Nanobody variants against a DUF2087 domain-containing protein

The target is a DUF2087 domain-containing protein: MRYHYTEQEKENVVTNFMENNKVTKVPAKEKKKYILLAEFITRFEQGKIYTEKEINAELLKVYPTGEYVEQRRYLITFSFFKRTSDGSQYWLNLEE

The starting nanobody, numbered sequentially along its chain, is: EVQLLESGGGEVQPGGSLRLSCAASGFTFSDAIMSWYRQAPGKQREWVSTIIKGGITLYAESVKGRFTISRDNAKNTLYLQMSSLRAEDTAVYYCAKLKSSGTSSSPTESNLYWGQGTLVTVKP

The predicted pose of the binder on its target:
Amino acid sequence: MRYHYTEQEKENVVTNFMENNKVTKVPAKEKKKYILLAEFITRFEQGKIYTEKEINAELLKVYPTGEYVEQRRYLITFSFFKRTSDGSQYWLNLEE
Amino acid sequence: EVQLLESGGGEVQPGGSLRLSCAASGFTFSDAIMSWYRQAPGKQREWVSTIIKGGITLYAESVKGRFTISRDNAKNTLYLQMSSLRAEDTAVYYCAKLKSSGTSSSPTESNLYWGQGTLVTVKP
């Protein structure tokens, strides 16, 4: 895990940055971005291969329209997902 | 030696609930990635749920909202709380542990240690 956080920290982030299961604004601090994406990835299935378009579609359901490319990059940077070098395939990363 | 022993299966009416347990030994339980799989008669084994270090839980779409995976690290026990059971949930349920930290790819049957299974029957 890149960041360790408590249930209270998660609840605080959700309260401050989400409404009706949508992110209302993206936090400035990296740990808070991490916590939101850790919640976001529960939408995906283990063992399934996704296209970039599918990842974008899920991000657009949750994050503001202008944010999805940056959040997709954080999925890789925070090691929540792996991808092929050409970006054609994404899958949940179960390694630490 | 990794050992996984499932229990808690049985017969239940549609809409009912069961809690499955998996007693684990032979590895550091709190560090492990643990999963439940199931196999209905005549079908391939299918993934049900996974719990990752740090408490992140993942579910197959067919069980989301009805099943809850959890673990008790002090007791080295993995749980699956099943509710709103349906006839299609009838299967042998298997506890599984991801073998040593694998490649970046998803878990597969060859990457897992398996228990012997516990039968859940939801009466029609």

All structures and binding effects described here are computed predictions, and none has been measured.

1. What does p.Ser101His, in the binder's CDR3 loop, do to the starting design? The variant ranks worse. Ser101 has no consistent contact with the target, and the histidine variant cannot be placed reliably, so the contacts offer no explanation. The starting design remains the incumbent, the best so far and the basis for the next trial.

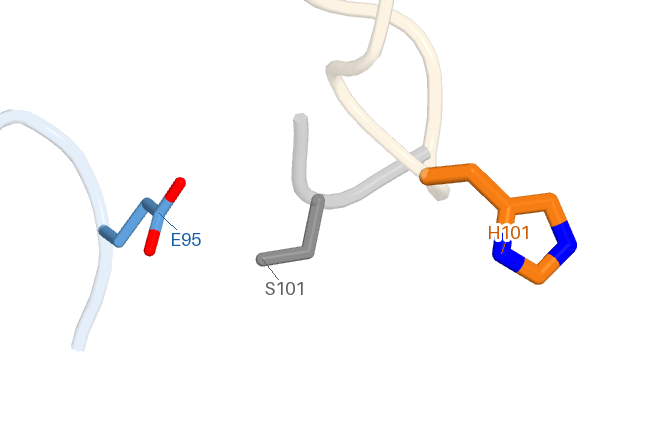
The p.Ser101His variant is overlaid on the earlier pose near target Glu95, with the old side chain gray, the new one orange and the target blue. The close-ups each come from a single predicted structure, whose polar contacts are dashed; the description keeps to bonds found in a majority of the models.

2. How do the CDR3 mutations p.Lys99Glu and p.Glu109Asp fare together? They are predicted to be severely damaging and are dropped. Neither original residue steadily engages the target, and the variant's binding position is uncertain. One mutation reverses a charge and the other shortens an acidic side chain. Either might disturb the loop, but this trial cannot separate them.

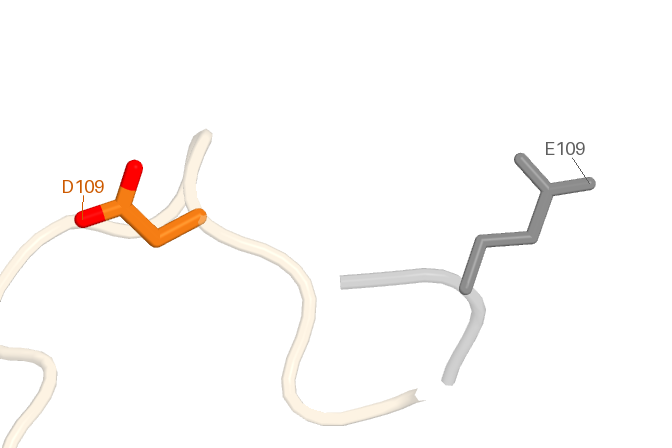
The p.Glu109Asp site is overlaid on the earlier pose, with no target residue near enough to draw.

3. What follows from p.Ser106Pro in CDR3? The modelled interface improves greatly, and this variant becomes the incumbent. Serine only grazes target Trp91, whereas proline rests against target Gly47, Ile49 and Trp91. Binder Thr103 also gains a backbone hydrogen bond to target Lys82. The proline ring probably fits this largely nonpolar patch while restricting the loop's motion.

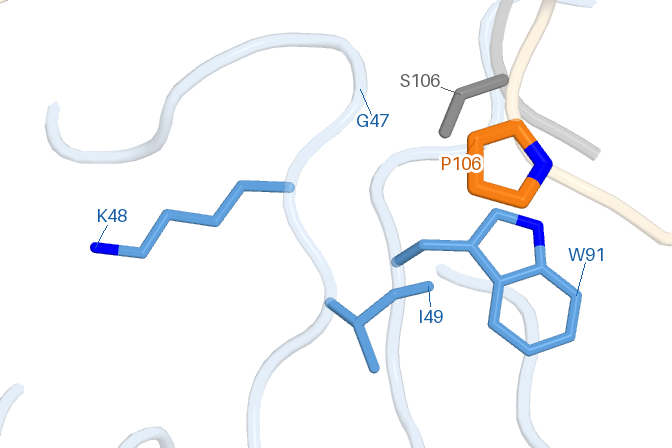
The p.Ser106Pro site is shown with target Gly47, Lys48, Ile49 and Trp91.

4. How does p.Pro106Ile compare at the same position? It ranks far worse, so proline stays. Isoleucine keeps the contact with target Trp91 but loses Gly47 and Ile49. The binder shifts, and its Thr103 no longer bonds to target Lys82. This suggests that the position depends on proline's shape or backbone constraint as well as its nonpolar character.

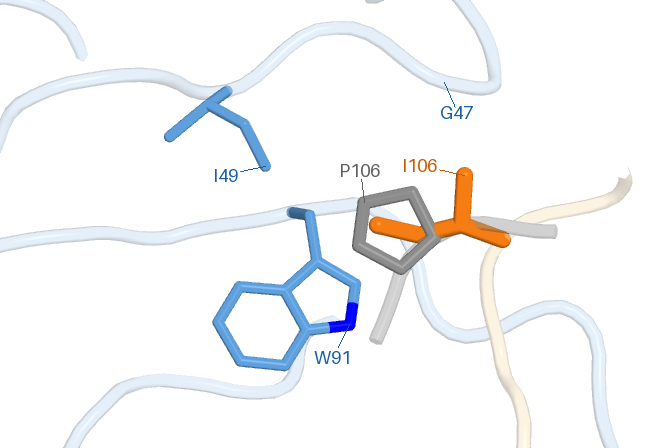
Target Gly47, Ile49 and Trp91 are drawn around p.Pro106Ile.

5. What is the effect of combining p.Leu58Asn in CDR2 with p.Leu98Asp in CDR3? The pair is predicted to weaken binding sharply, and both leucines are kept. Binder Leu58 lies against target Leu92, while binder Leu98 brushes target Leu94 and Glu95. The variant has no dependable pose. Lost nonpolar contact and a new acid near Glu95 are both plausible causes, but neither is isolated.

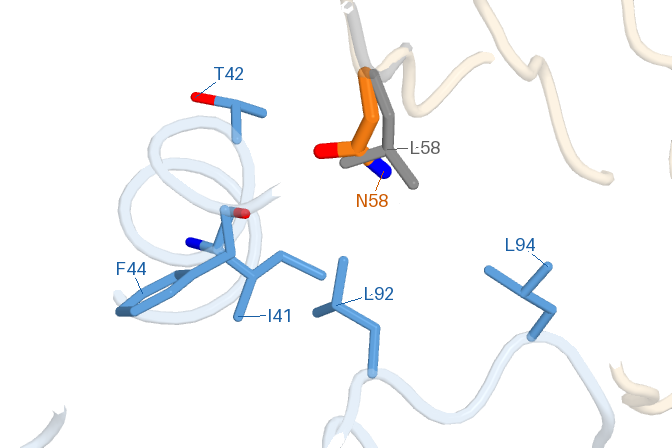
The p.Leu58Asn site is overlaid on the earlier pose beside target Ile41, Thr42, Phe44, Leu92 and Leu94.

6. Where do p.Ile33Val in CDR1 and p.Ile52Leu in CDR2 leave the design? It ranks better, and both mutations enter the incumbent. Both positions contact target Leu94 before and after the change, and binder Lys53 now meets target Met1. The reshaped aliphatic pair may fit around Leu94 more comfortably, though neither mutation can be credited alone.

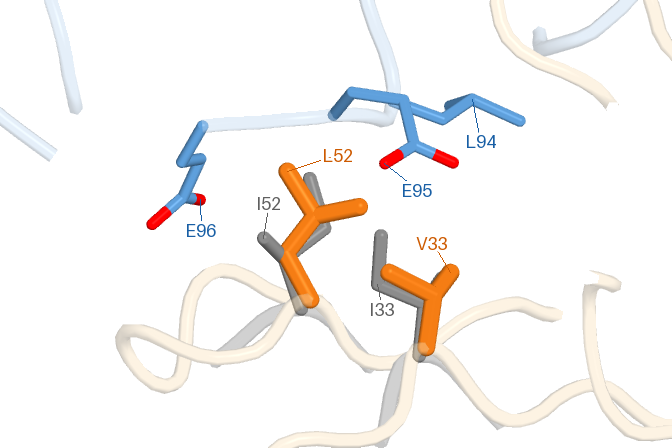
The p.Ile52Leu and p.Ile33Val sites appear with target Leu94, Glu95 and Glu96.

7. What happens with p.Ile56His in CDR2? The modelled interface deteriorates markedly, so isoleucine remains. Ile56 sits against target Ala38 and Ile41. Histidine keeps Ala38 and both contacts and hydrogen-bonds to target Tyr5, but gives up Ile41. Elsewhere, binder Thr50 gains contact with target Gln46, and binder Lys53 leaves target Met1. The new polar interaction seems a poor exchange for an aliphatic fit against the target helix.

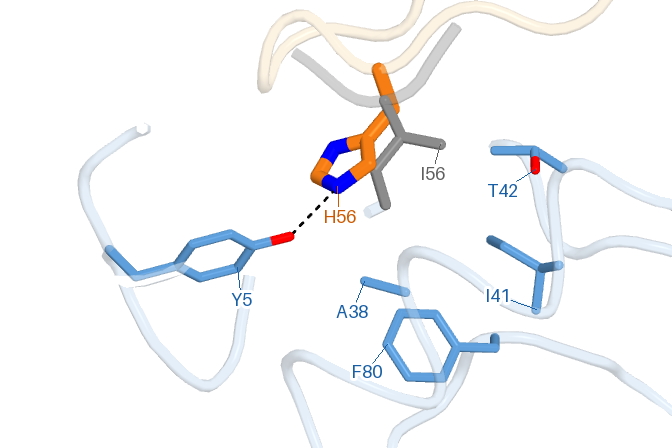
Target Tyr5, Ala38, Ile41, Thr42 and Phe80 are shown with p.Ile56His.

8. Does p.Thr103Ala in CDR3 alter the ranking? It is predicted to be tolerated, ranking about the same, and the incumbent keeps threonine. Both residues hydrogen-bond to target Lys82 through their backbone, which probably explains why trimming the side chain matters so little.

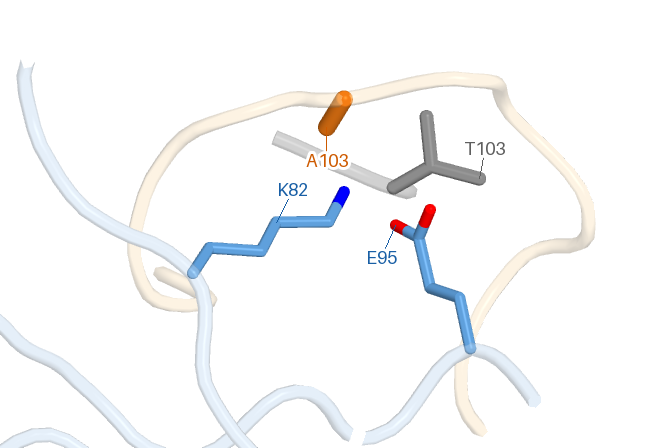
The p.Thr103Ala site is drawn with target Lys82 and Glu95.

9. How does the complex respond to p.Lys53Glu in CDR2? This charge reversal is predicted to destabilize it and is not kept. Lysine lies against target Met1, whereas glutamate ends up close to target Glu96. Repulsion between the two acids is a likely cause, perhaps along with the lost contact.

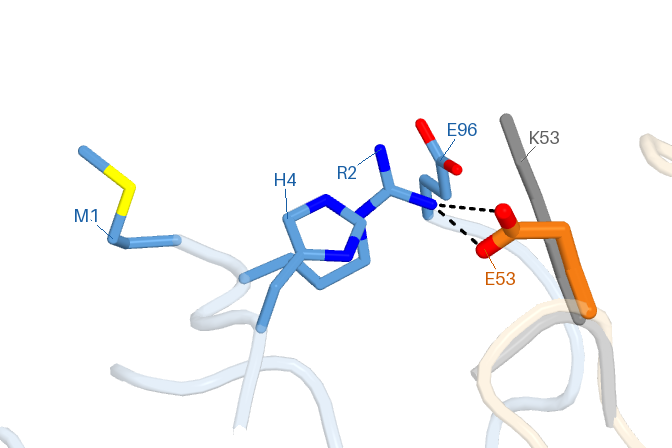
Target Met1, Arg2, His4 and Glu96 appear alongside p.Lys53Glu.

10. What comes of p.Leu112Phe in CDR3? It is predicted to strengthen binding and joins the incumbent. Leucine makes no lasting target contact, while the larger phenylalanine just reaches target Gln46. So light a touch hardly explains the gain, although the ring might also help support the binder's own loop.

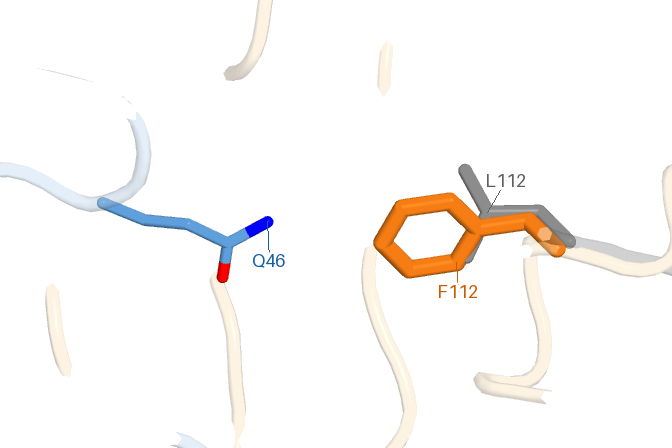
The p.Leu112Phe site is shown with target Gln46.

11. How does the CDR2 pair p.Leu52Tyr and p.Tyr59Phe compare with the incumbent? It ranks worse and is set aside. Position 52 trades its contact with target Leu94 for a hydrogen bond to the backbone of target Asn93, and position 59 loses a faint contact with target Glu45. Binder Lys97 gains a salt bridge to target Glu96, but binder Asp31 also nears that acid. Binder Phe112 reaches Leu94, binder Pro106 leaves target Gly47, and binder Glu61 loses both its backbone bond and its like-charge approach to Glu45. With so much rearranged, no single cause stands out.

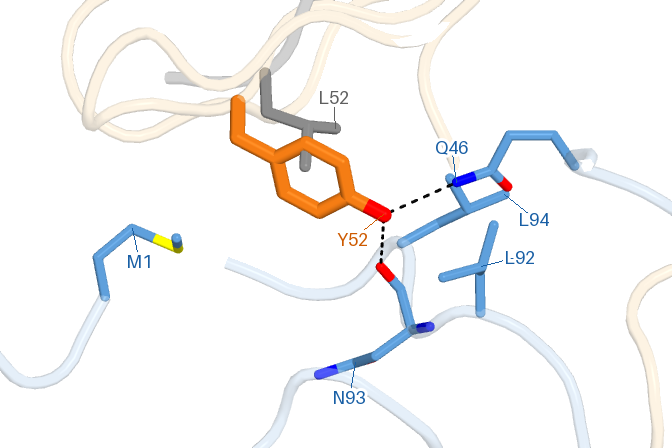
Target Met1, Gln46, Leu92, Asn93 and Leu94 are drawn around p.Leu52Tyr.

12. What do p.Ser100Asn and p.Ser101Arg do together in CDR3? Predicted binding is essentially unchanged, and the incumbent retains both serines. Ser100 skims target Glu95, and Ser101 by now hydrogen-bonds to it through both backbone and side chain. Asn100 has no regular contact, and Arg101 only grazes Glu95. Those bonds may contribute little, or arginine's positive charge may offset their loss.

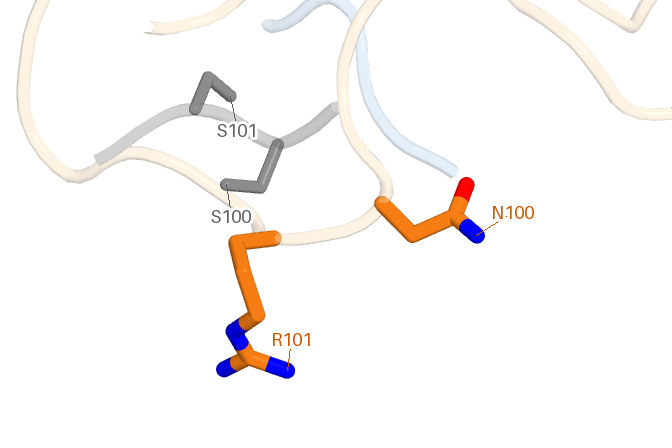
The p.Ser101Arg and p.Ser100Asn sites are shown with the old binder overlaid on the new pose and no target residue near enough to draw.

13. What is the result of p.Thr50Leu in CDR2? The variant ranks about level with the incumbent, which keeps threonine. Leucine cannot make threonine's hydrogen bond to target Gln46 and leans on target Leu94 instead. Binder Trp47 also loses its bond to Gln46, and binder Leu58 leaves target Leu92, but binder Pro107 gains a backbone bond to Gln46. The gains and losses appear to cancel.

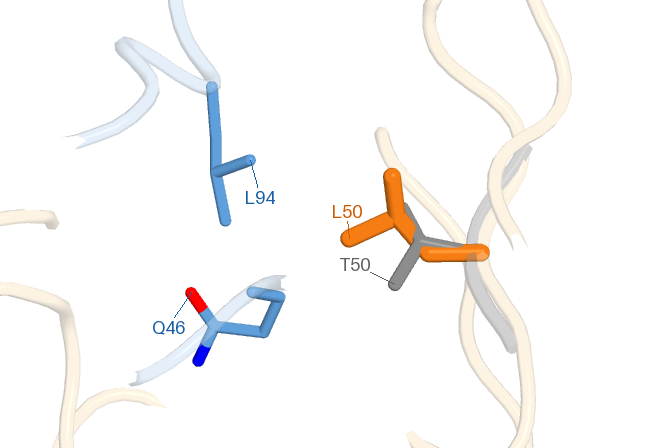
The p.Thr50Leu site appears with target Gln46 and Leu94.

14. How does p.Pro106Gly in CDR3 fare? It is predicted to weaken binding, so proline is retained. Glycine keeps only a trace of contact with target Trp91 and loses target Gly47 and Ile49. Binder Pro107 moves from target Leu94 to Trp91. Like serine and isoleucine, glycine covers less of the patch than proline, and it probably loosens the loop.

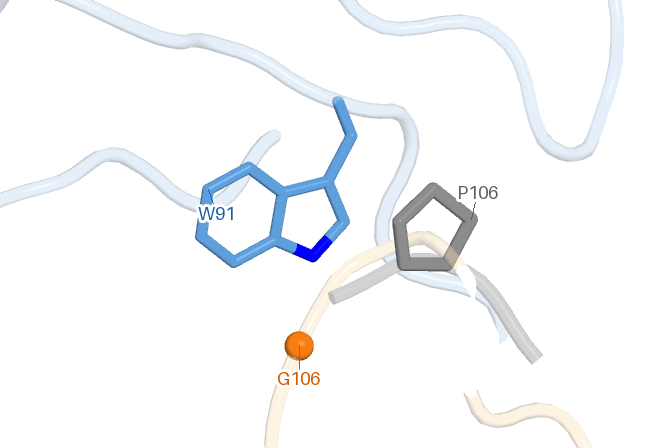
The p.Pro106Gly site is shown near target Trp91, with the old binder overlaid on the new pose.

15. What happens when p.Gly54Asp in CDR2 accompanies p.Ser104Tyr in CDR3? The modelled interface deteriorates, and neither mutation is carried forward. Position 54 exchanges a marginal contact with target Met1 for one with target Tyr34, while position 104 only brushes target Trp91 in either form. These faint contacts do not explain the result or show which mutation is responsible.

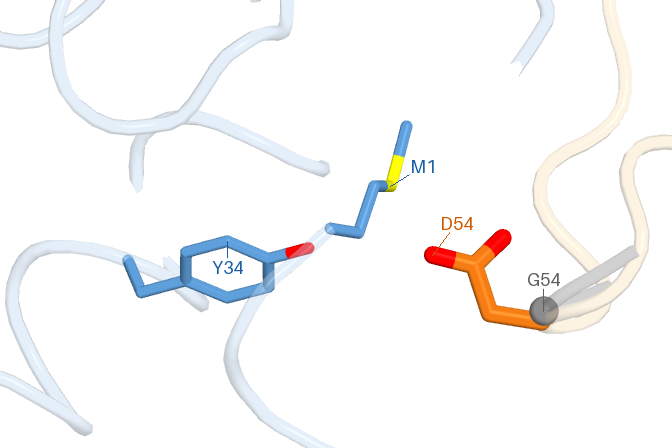
Target Met1 and Tyr34 are drawn with p.Gly54Asp.

16. Where does p.Phe112Asp in CDR3 rank? It ranks worse than the incumbent, so phenylalanine stays. The light contact with target Gln46 disappears, and binder Pro106 parts from target Gly47. Since phenylalanine outranks both leucine and aspartate, a large ring here may help hold CDR3 in position.

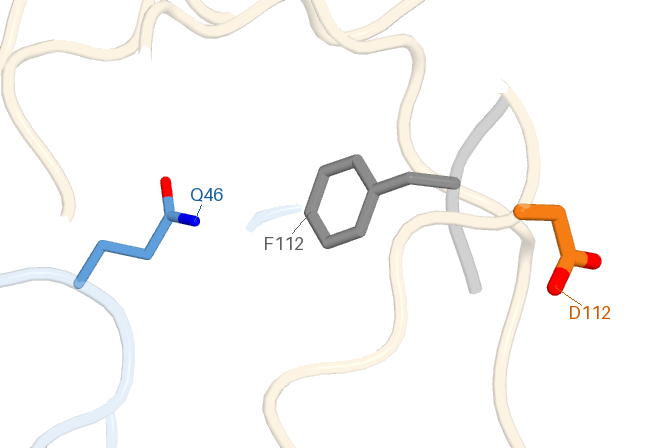
The p.Phe112Asp site appears beside target Gln46.

17. What is the effect of p.Val33Ile in CDR1 together with p.Ser110Val in CDR3? The pair is predicted to be damaging, and the incumbent stands. Isoleucine keeps valine's contact with target Leu94 and adds target Glu95, while neither residue at 110 consistently meets the target. The contacts do not account for the decline, and the second mutation prevents a clean comparison of valine with isoleucine.

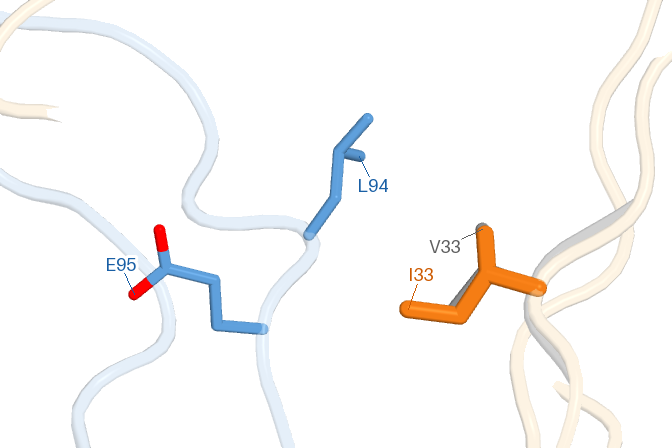
Target Leu94 and Glu95 are shown with p.Val33Ile.

18. What does p.Pro107Trp change in CDR3? It is predicted to destabilize the complex and is not adopted. Pro107 rests on target Leu94, whereas tryptophan lies against target Gly47 and Ile49, and binder Pro106 loses Gly47. The bulky ring seems to abandon one contact and compete for a patch its neighbor already covers.

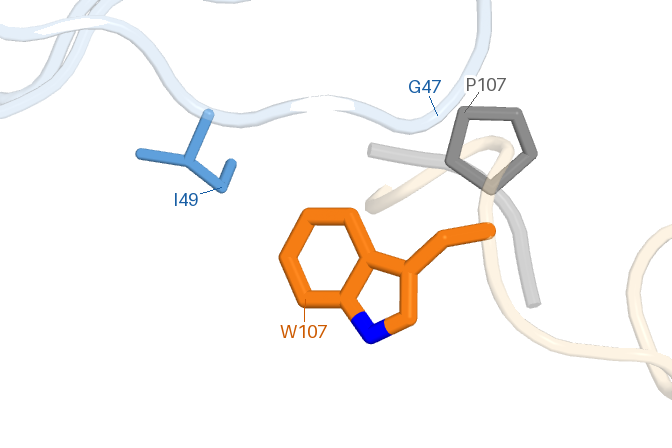
The p.Pro107Trp site is shown near target Gly47 and Ile49, with the old binder overlaid on the new pose.

19. How does the design respond to p.Thr50Gln in CDR2? It ranks far worse, leaving the incumbent in place. Glutamine touches target Gln46 but lacks threonine's hydrogen bond to it. As with leucine at this position, binder Trp47 loses its bond to Gln46 and binder Leu58 leaves target Leu92. Here, however, binder Leu52 also loses target Leu94, and leucine's compensating contacts are absent, which may explain the different outcomes.

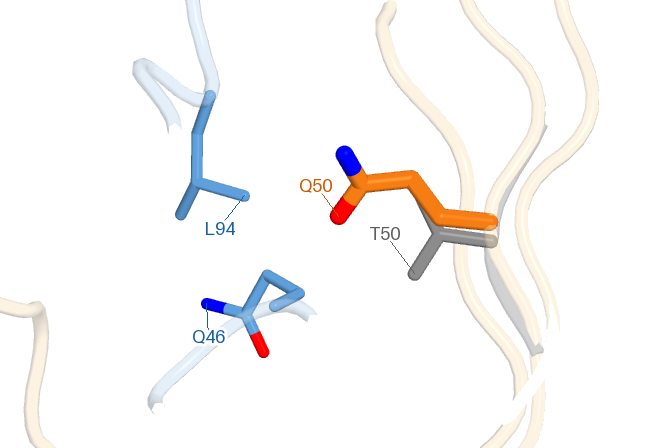
Target Gln46 and Leu94 are drawn with p.Thr50Gln.

The best design overall is the incumbent from trial 10, which ranks far better than the start and carries p.Ile33Val, p.Ile52Leu, p.Ser106Pro and p.Leu112Phe: EVQLLESGGGEVQPGGSLRLSCAASGFTFSDAVMSWYRQAPGKQREWVSTILKGGITLYAESVKGRFTISRDNAKNTLYLQMSSLRAEDTAVYYCAKLKSSGTSSPPTESNFYWGQGTLVTVKP

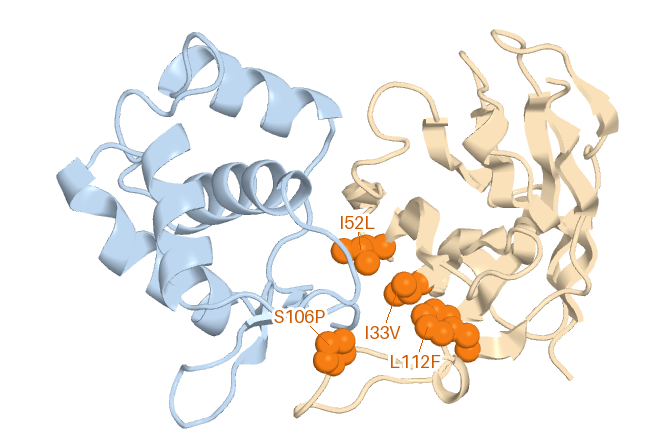
The whole final complex is shown with the target pale blue, the binder pale orange and the side chains that differ from the start as orange spheres.

The predictions favor a binder that covers this target's nonpolar patches with aliphatic side chains of modest size. Binder Val33, Leu52, Leu98 and Pro107 gather around target Leu94, binder Leu58 meets target Leu92, and binder Ile56 lies against the target helix at Ala38 and Ile41. The clearest preference is for proline at binder position 106, facing target Gly47, Ile49 and Trp91. Phenylalanine is favored at binder position 112 despite little direct contact.

The modelled polar anchor is target Gln46, which hydrogen-bonds with binder Thr50 and the framework residues Tyr37 and Trp47. Binder Glu61 and Lys64 add hydrogen bonds to target Glu45 and the backbone of target Thr42, respectively. The binder has some latitude, as leucine at 50, alanine at 103 and the Asn100 and Arg101 pair are all predicted to be tolerated.

The predictions disfavor replacing either CDR3 proline, placing an acid at binder position 53 or 112, and using histidine at 56 or glutamine at 50. They also weigh heavily against the paired polar replacements of binder Leu58 and Leu98, and against p.Lys99Glu combined with p.Glu109Asp. On this surface, they generally favor keeping a close nonpolar fit over trading it for a new hydrogen bond.